A tyrosine on a strand of PhiA, a cell wall protein from Fusarium, lay at the heart of the site, touched by four residues from one helix of a 64-residue minibinder. Every structure and every effect on binding described here was computed, and none was measured.

Target sequence: MHFTTFLTTVVAAGMASATTYNAAAVSSNKNINNSALQASKSGFALKLKSQGAVCDRGLTENKATFSLNKDGELYLYTFQNSQVAYVDRSGMGQGKLGYATIADKGLVIPKNGETKGWKVAANGDLTFAGKGLIACPYDGSYTLWVDAGVKNPGGNSNCQAVTIRAKKNDKAITCQYSV

Starting binder: DVFDLFDEVFLTDEEKEQVEQIKEIYKKMSPEKQRAAEHYVNWFFATGQIDTKRMLRRFQKLLN

Co-folded model of the target and the binder:
């Protein structure tokens, strides 16, 4: 009987699989603290009534799920089309944070949009190029921006710094987030 | 460069042929479409949803 150990060569090639996260706000502002990170209408938010995501098997999810690749790009955990986060730190963008969705004929990222620079620190804190996020009030919810040195980005008012803390979710379901 | 990600996964002979077709389509793309294609590949690996047949169909759509 000859049995060949094919698995030994396969084991040597075994590498890290994708890690999926949810995230929540950490803030001294009790209206924001523990609010789930959400993705809706090509932006990131806190405290939306519904993010409007369409999820696997018709399940409802009101929080965003995402992964990071080796280059520090943030991909929403989708089942049909790629949705990649971008940050515009230019003077015009002022730290604008959104996501671009691939279409049949292309992917449109704003001219000054950067996709690389996301990190999840050991304590779970999510940063872009070493910067934290900013929450700006909007109609009972908050839009999220990356800190680009502008206190009230995008002509918003009463914005505040916020920590977004990621947590692994090994039971994640896929969703498609609204545009 | 992004296709180096396929070196770390086991592929059947059919899947290897599909990856070669994907690379050939990529070479024909404009720089803008190449950037879109690269994000698509990165997404597949970042989410663990590697499916070479689906990727081939997406690349064919991007080329057109």
């Amino acid at each position: 009987m000859h049995f060949t150990t094919f698995l030994t060569t396969v084991v040597a090639a075994g590498m890290a699989s994708a890690t999926t996260y949810n995230a929540a706000a950490v803030s001294s502002n009790k209206n924001i603290n523990n609010s789930a990170l959400q993705a809706s209408k090509s932006g990131f938010a806190l405290k939306l009534k519904s993010q409007g995501a369409v999820c696997d098997r018709g399940l409802t999810e009101n929080k965003a799920t995402f992964s990071l690749n080796k280059d520090g790009e943030l991909y929403l955990y989708t089942f049909q089309n790629s949705q990649v986060a971008y940050v515009d730190r230019s003077g015009m963008g002022q730290g604008k944070l959104g996501y671009a969705t691939i279409a049949d004929k292309g992917l449109v990222i704003p001219k000054n949009g950067e996709t690389k620079g996301w990190k999840v620190a050991a304590n779970g804190d999510l940063t872009f190029a070493g910067k934290g996020l900013i929450a700006c009030p909007y109609d009972g919810s908050y839009t999220l921006w990356v800190d680009a040195g502008v206190k009230n980005p995008g002509g918003n008012s009463n914005c505040q710094a916020v920590t977004i803390r990621a947590k692994k979710n090994d039971k994640a379901i896929t969703c498609q987030y609204s545009v | 460069d992004v296709f180096d990600l396929f070196d770390e996964v086991f592929l059947t002979d059919e899947e290897k042929e599909q990856v070669e077709q994907i690379k050939e389509i990529y070479k024909k793309m404009s720089p803008e479409k190449q950037r879109a294609a690269e994000h698509y590949v990165n997404w597949f690996f970042a989410t663990g949803q590697i499916d070479t047949k689906r990727m081939l169909r997406r690349f064919q759509k991007l080329l057109n």

That tyrosine was Y75, and around it sat H39, N42, W43 and A46 of the binder's third helix. Nearby, the target offered an acidic E73, a hydrophobic patch including I102 and L107, and a loop running from Y77 to S82. Each trial changed the incumbent, the best design so far, and was judged against it.

Trial 1 changed L to W at position 5 and A to W at position 46, giving a far poorer predicted binder. In the first helix, L5 had only grazed target K70, whereas A46 had rested against target N69 and Y75. The variant could not be placed reliably. Crowding at 46 was a plausible cause, though neither change was tested alone.

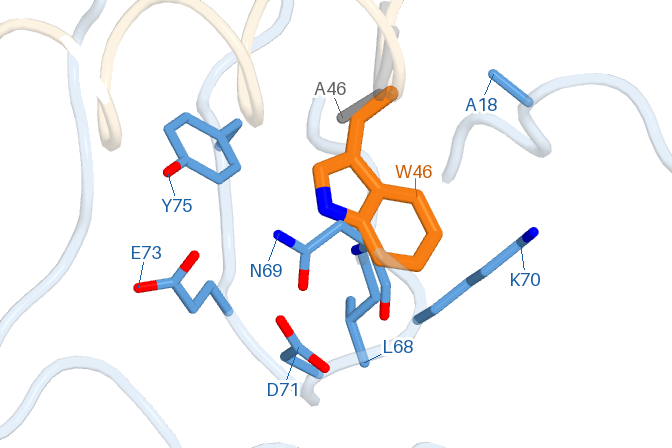
A to W at position 46, overlaid on the incumbent's pose near target N69 and Y75, with the old side chain gray, the new one orange and target residues blue. The close-ups each come from a single predicted structure, whose polar contacts are dashed; a bond that most other predictions lack is treated as absent in the text.

Trial 2, W to G at position 43, left the design far less likely to bind, by the model. W43 had covered target Y75 and the stretch from T78 to S82, hydrogen bonding to T78. No dependable pose remained, suggesting that this incumbent relied on the large ring.

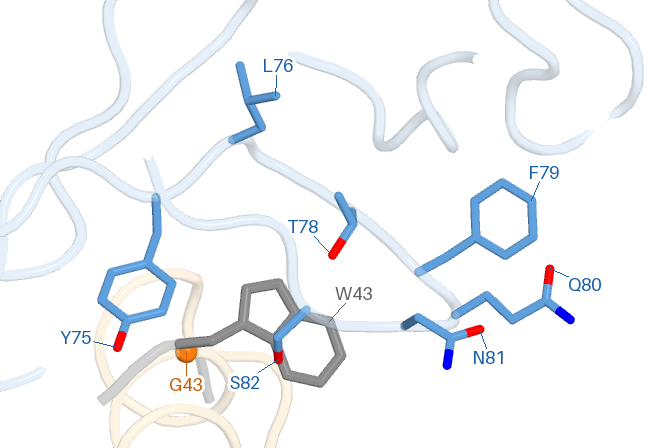
W to G at position 43, beside target Y75, T78 and S82.

In trial 3, R to H at position 58 made a poorer predicted binder. From the fourth helix, R58 had formed a salt bridge with target D104, touched I102, and hydrogen bonded to N81 and the A103 backbone. A short, rigid histidine may have reached these partners badly, but its placement was uncertain.

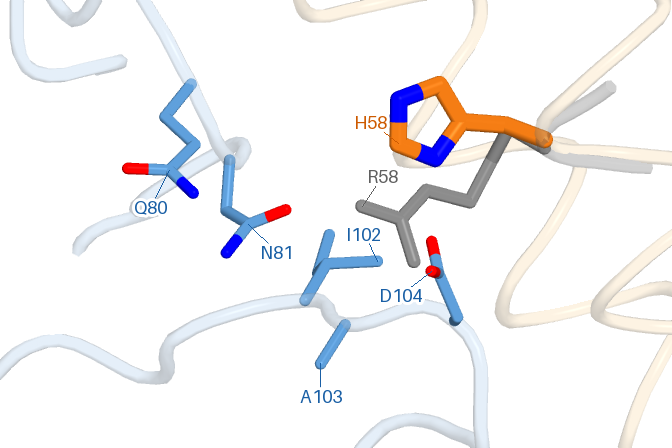
R to H at position 58, near target N81, A103 and D104.

With A to G at position 46, trial 4 produced a much poorer predicted binder. Alanine's methyl group had lain against target N69 and Y75 while its backbone bonded to S67. Glycine removes the methyl and tends to loosen helices, and either effect could explain why no clear pose emerged.

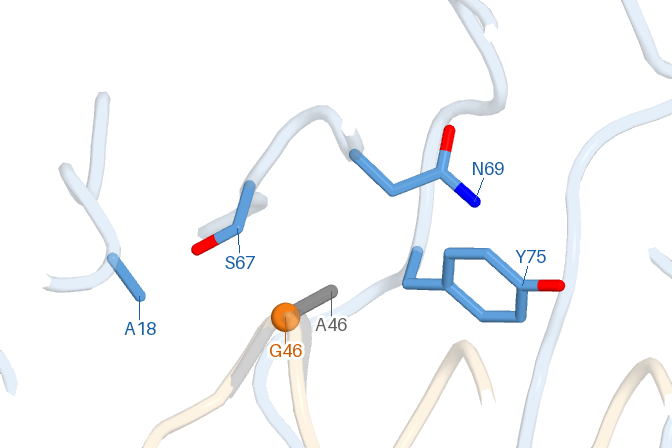
A to G at position 46, overlaid on the incumbent's pose near target S67, N69 and Y75.

Trial 5 combined N to R at position 42, T to V at position 47 and R to Q at position 58, and the model found binding far less likely. N42 had hydrogen bonded to target E73, and T47 had leaned on target Y77. Without a trustworthy structure, the loss could not be assigned to any one change.

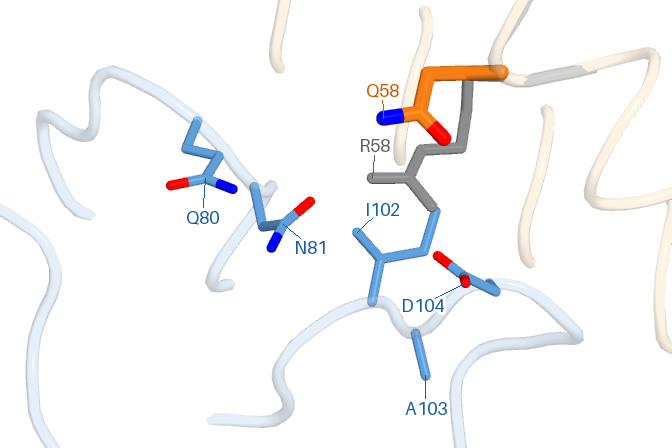
R to Q at position 58, overlaid on the incumbent's pose near target N81, A103 and D104.

Trial 6 took R to Q at position 58 alone and yielded a better predicted binder, which became the incumbent. Of arginine's contacts, glutamine kept only the hydrogen bond to the target's A103 backbone. Elsewhere, binder H39 gained a bond to target E73, and binder K61 and L62 met target D104 and G106, respectively. The salt bridge thus appeared dispensable, and the loss in trial 5 probably involved position 42 or 47.

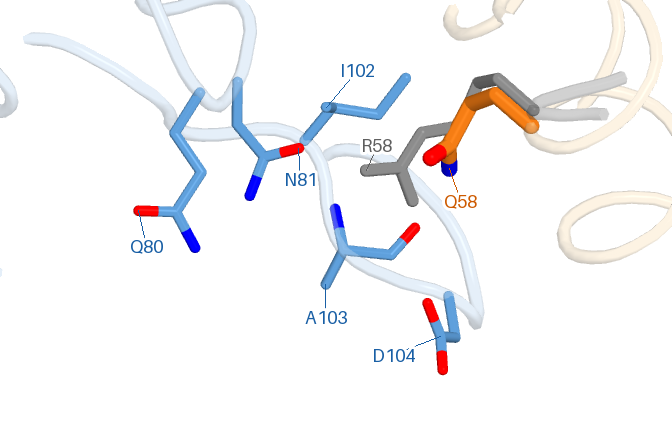
R to Q at position 58, beside target I102, A103 and D104.

Trial 7 changed F to Y at position 10, H to S at position 39 and W to L at position 43, making a far poorer predicted binder. The binder's loop residue F10 had lacked a steady partner, but H39 had bonded to target E73 and Y75 and touched L107 and T115. Shrinking both 39 and 43 may have stripped away too much packing, although no firm pose was available to check this.

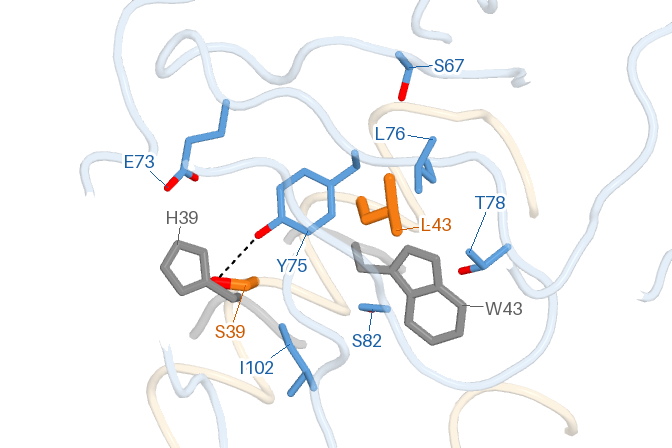
W to L at position 43 and H to S at position 39, around target E73, Y75 and T78.

After R to Y at position 54 in trial 8, binding was much less likely, by the model. R54, in the fourth helix, had hydrogen bonded to the target backbone at F79 and Q80. Arginine's flexible reach and multiple donors suit backbone carbonyls, and tyrosine presumably could not substitute. The complex was left ill defined.

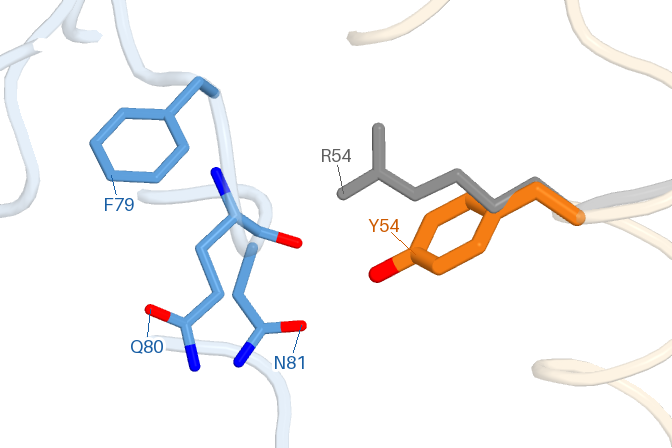
R to Y at position 54, overlaid on the incumbent's pose near target F79 and Q80.

Trial 9, Y to I at position 40, gave a better predicted binder and was carried forward. Both side chains lay against target I102, but the pose shifted. Binder H39 gained target V84 and I102 while losing its E73 bond, W43 traded target N81 for a bond to the L76 backbone, and R54 released target Q80. The compact isoleucine may have let the third helix settle more snugly on the hydrophobic patch.

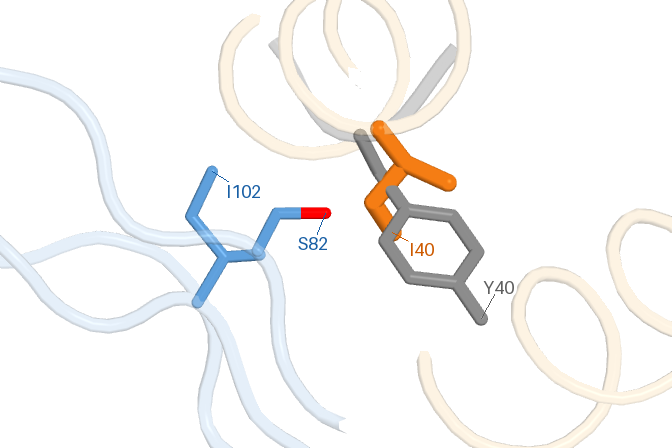
Y to I at position 40, beside target S82 and I102.

In trial 10, N to M at position 42 made the design far less likely to bind, by the model. Asparagine had touched target Y75 and hydrogen bonded to E73. Methionine's side chain offers a carboxylate no donor, which may be why the variant found no convincing pose.

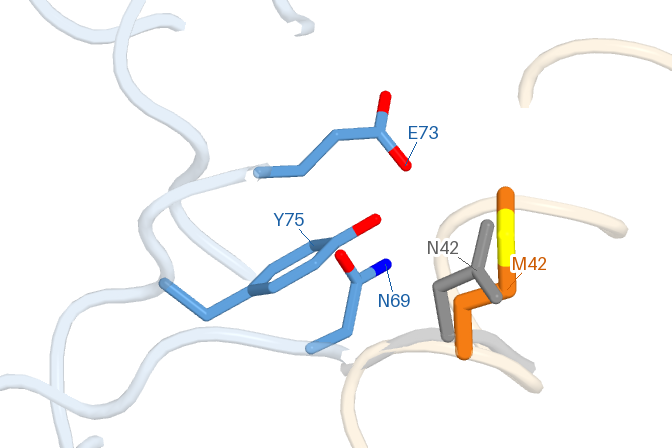
N to M at position 42, near target E73 and Y75.

Trial 11 brought together H to Y at position 39, N to K at position 42 and W to G at position 43, and this better predicted binder became the incumbent. Y39 kept histidine's packing partners and hydrogen bonded to target T115 instead of Y75. K42 formed a salt bridge with target E73, while G43 scarcely reached Y75 and S82. Binder R54 and Q58 added contacts with target F79 and Q80, and binder E8 lost its salt bridge to target K70. The glycine that had been so costly in trial 2 was tolerated here, perhaps because its altered neighbours supported the helix differently.

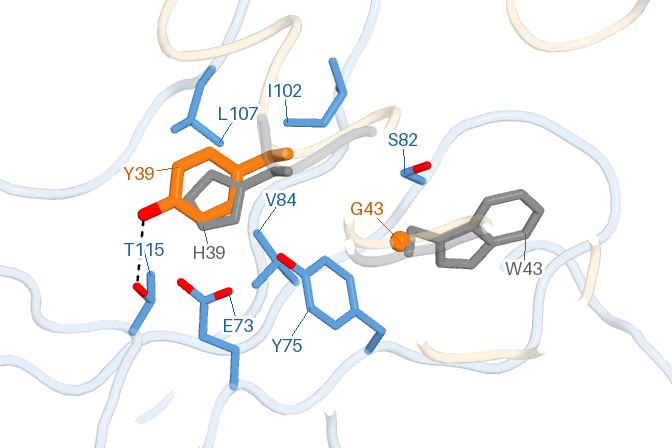
H to Y at position 39 and W to G at position 43, near target Y75, S82 and T115.

Trial 12 changed Y to N at position 39, K to M at position 42 and A to I at position 46, and the result was a far poorer predicted binder. It gave up the ring on the target's hydrophobic patch and the charge facing E73, and added bulk beside N69. Any of these could have mattered, since the pose was unresolved.

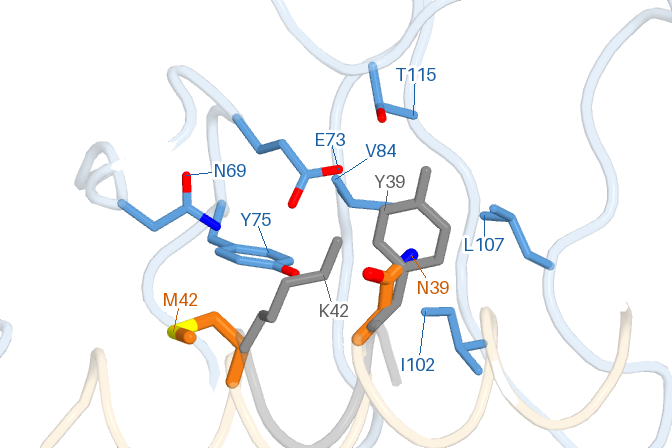
Y to N at position 39 and K to M at position 42, near target E73, Y75 and L107.

Y to Q at position 39, K to R at position 42 and A to S at position 46 made up trial 13, which the model judged far less likely to bind. No reliable pose formed, so keeping a positive charge for target E73 was apparently not enough. Losing the ring at 39 was again a suspect, inseparable from the other changes.

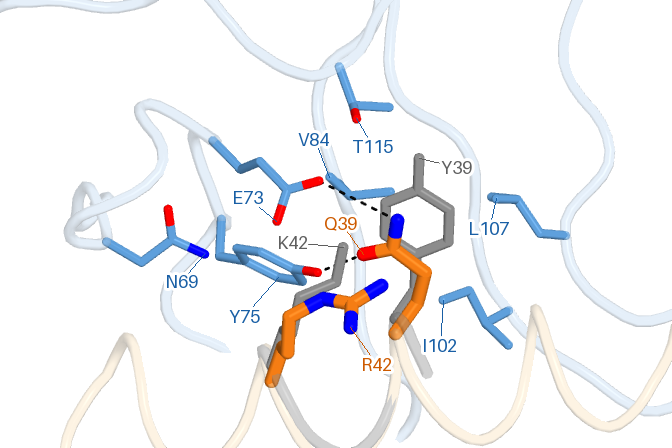
Y to Q at position 39 and K to R at position 42, near target E73, V84 and I102.

Trial 14 paired Y to H at position 39 with T to N at position 47, producing a better predicted binder, and both changes were kept. H39 recovered its hydrogen bond to target Y75 and stayed on the hydrophobic patch. N47 still touched target Y77 but also bonded to S67 and the L76 backbone, as suits an amide that can both donate and accept. The backbones of binder I40 and A46 gained bonds to target S82 and S67, respectively. Together these gains may have outweighed binder K42's new proximity to the like-charged target K116.

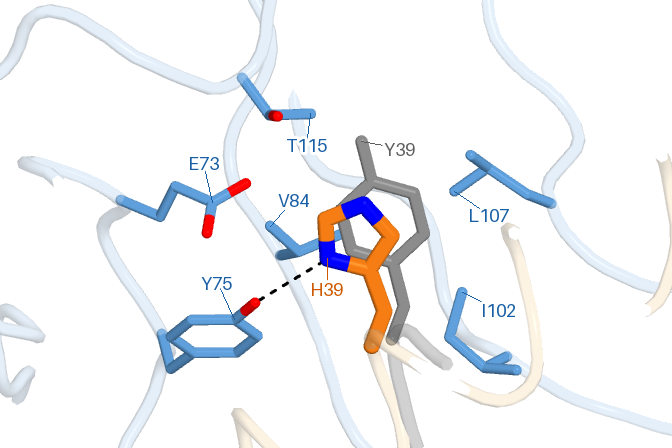
Y to H at position 39, among target Y75, V84, L107 and T115.

Trial 15 changed F to E at position 10, H to Y at position 39 and G to Y at position 43, giving a far poorer predicted binder. Where F10 had touched target V11, E10 met V10 and made backbone bonds with V11 and A13. Y39 bonded to target T115, and Y43 lay against target Y75, T78 and S82, bonding to T78. The bonds from binder I40 to target S82 and from binder N47 to target L76 disappeared, but the contacts did not readily explain so large a drop.

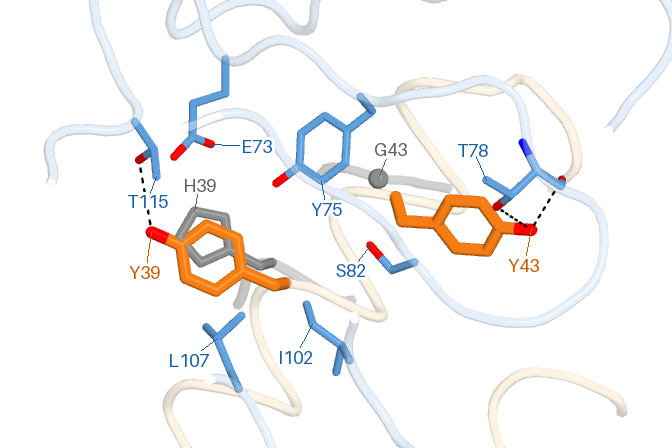
H to Y at position 39 and G to Y at position 43, near target Y75, T78 and T115.

The best design overall came from trial 14. Carrying I40, K42, G43, N47 and Q58, it was a far better predicted binder than the start, with a confidently modelled interface.

Its sequence: DVFDLFDEVFLTDEEKEQVEQIKEIYKKMSPEKQRAAEHIVKGFFANGQIDTKRMLRQFQKLLN

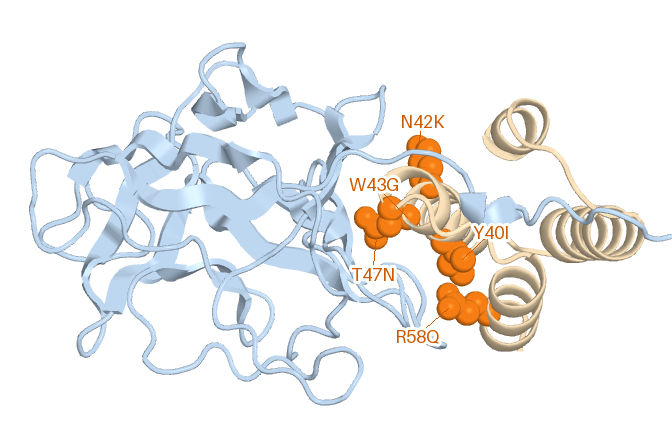
The whole final complex, with the target pale blue, the binder pale orange and side chains that differ from the start as orange spheres.

The predictions favored an interface carried by the binder's third helix. They preferred a ring at 39, histidine or tyrosine, between target Y75 and the hydrophobic patch, and isoleucine at 40 against target I102. Lysine or asparagine at 42 suited target E73, alanine at 46 fitted against N69 and Y75, and asparagine at 47, tested only alongside H39, reached target S67 and L76. On the fourth helix, they favored arginine at 54 and glutamine at 58, both bonding to target backbone. The single changes to avoid were methionine at 42, glycine at 46, tyrosine at 54 and histidine at 58, and larger residues at 46 appeared only in losing combinations. Position 43 depended on context, with the predictions accepting the loss of tryptophan only when its neighbours had changed too.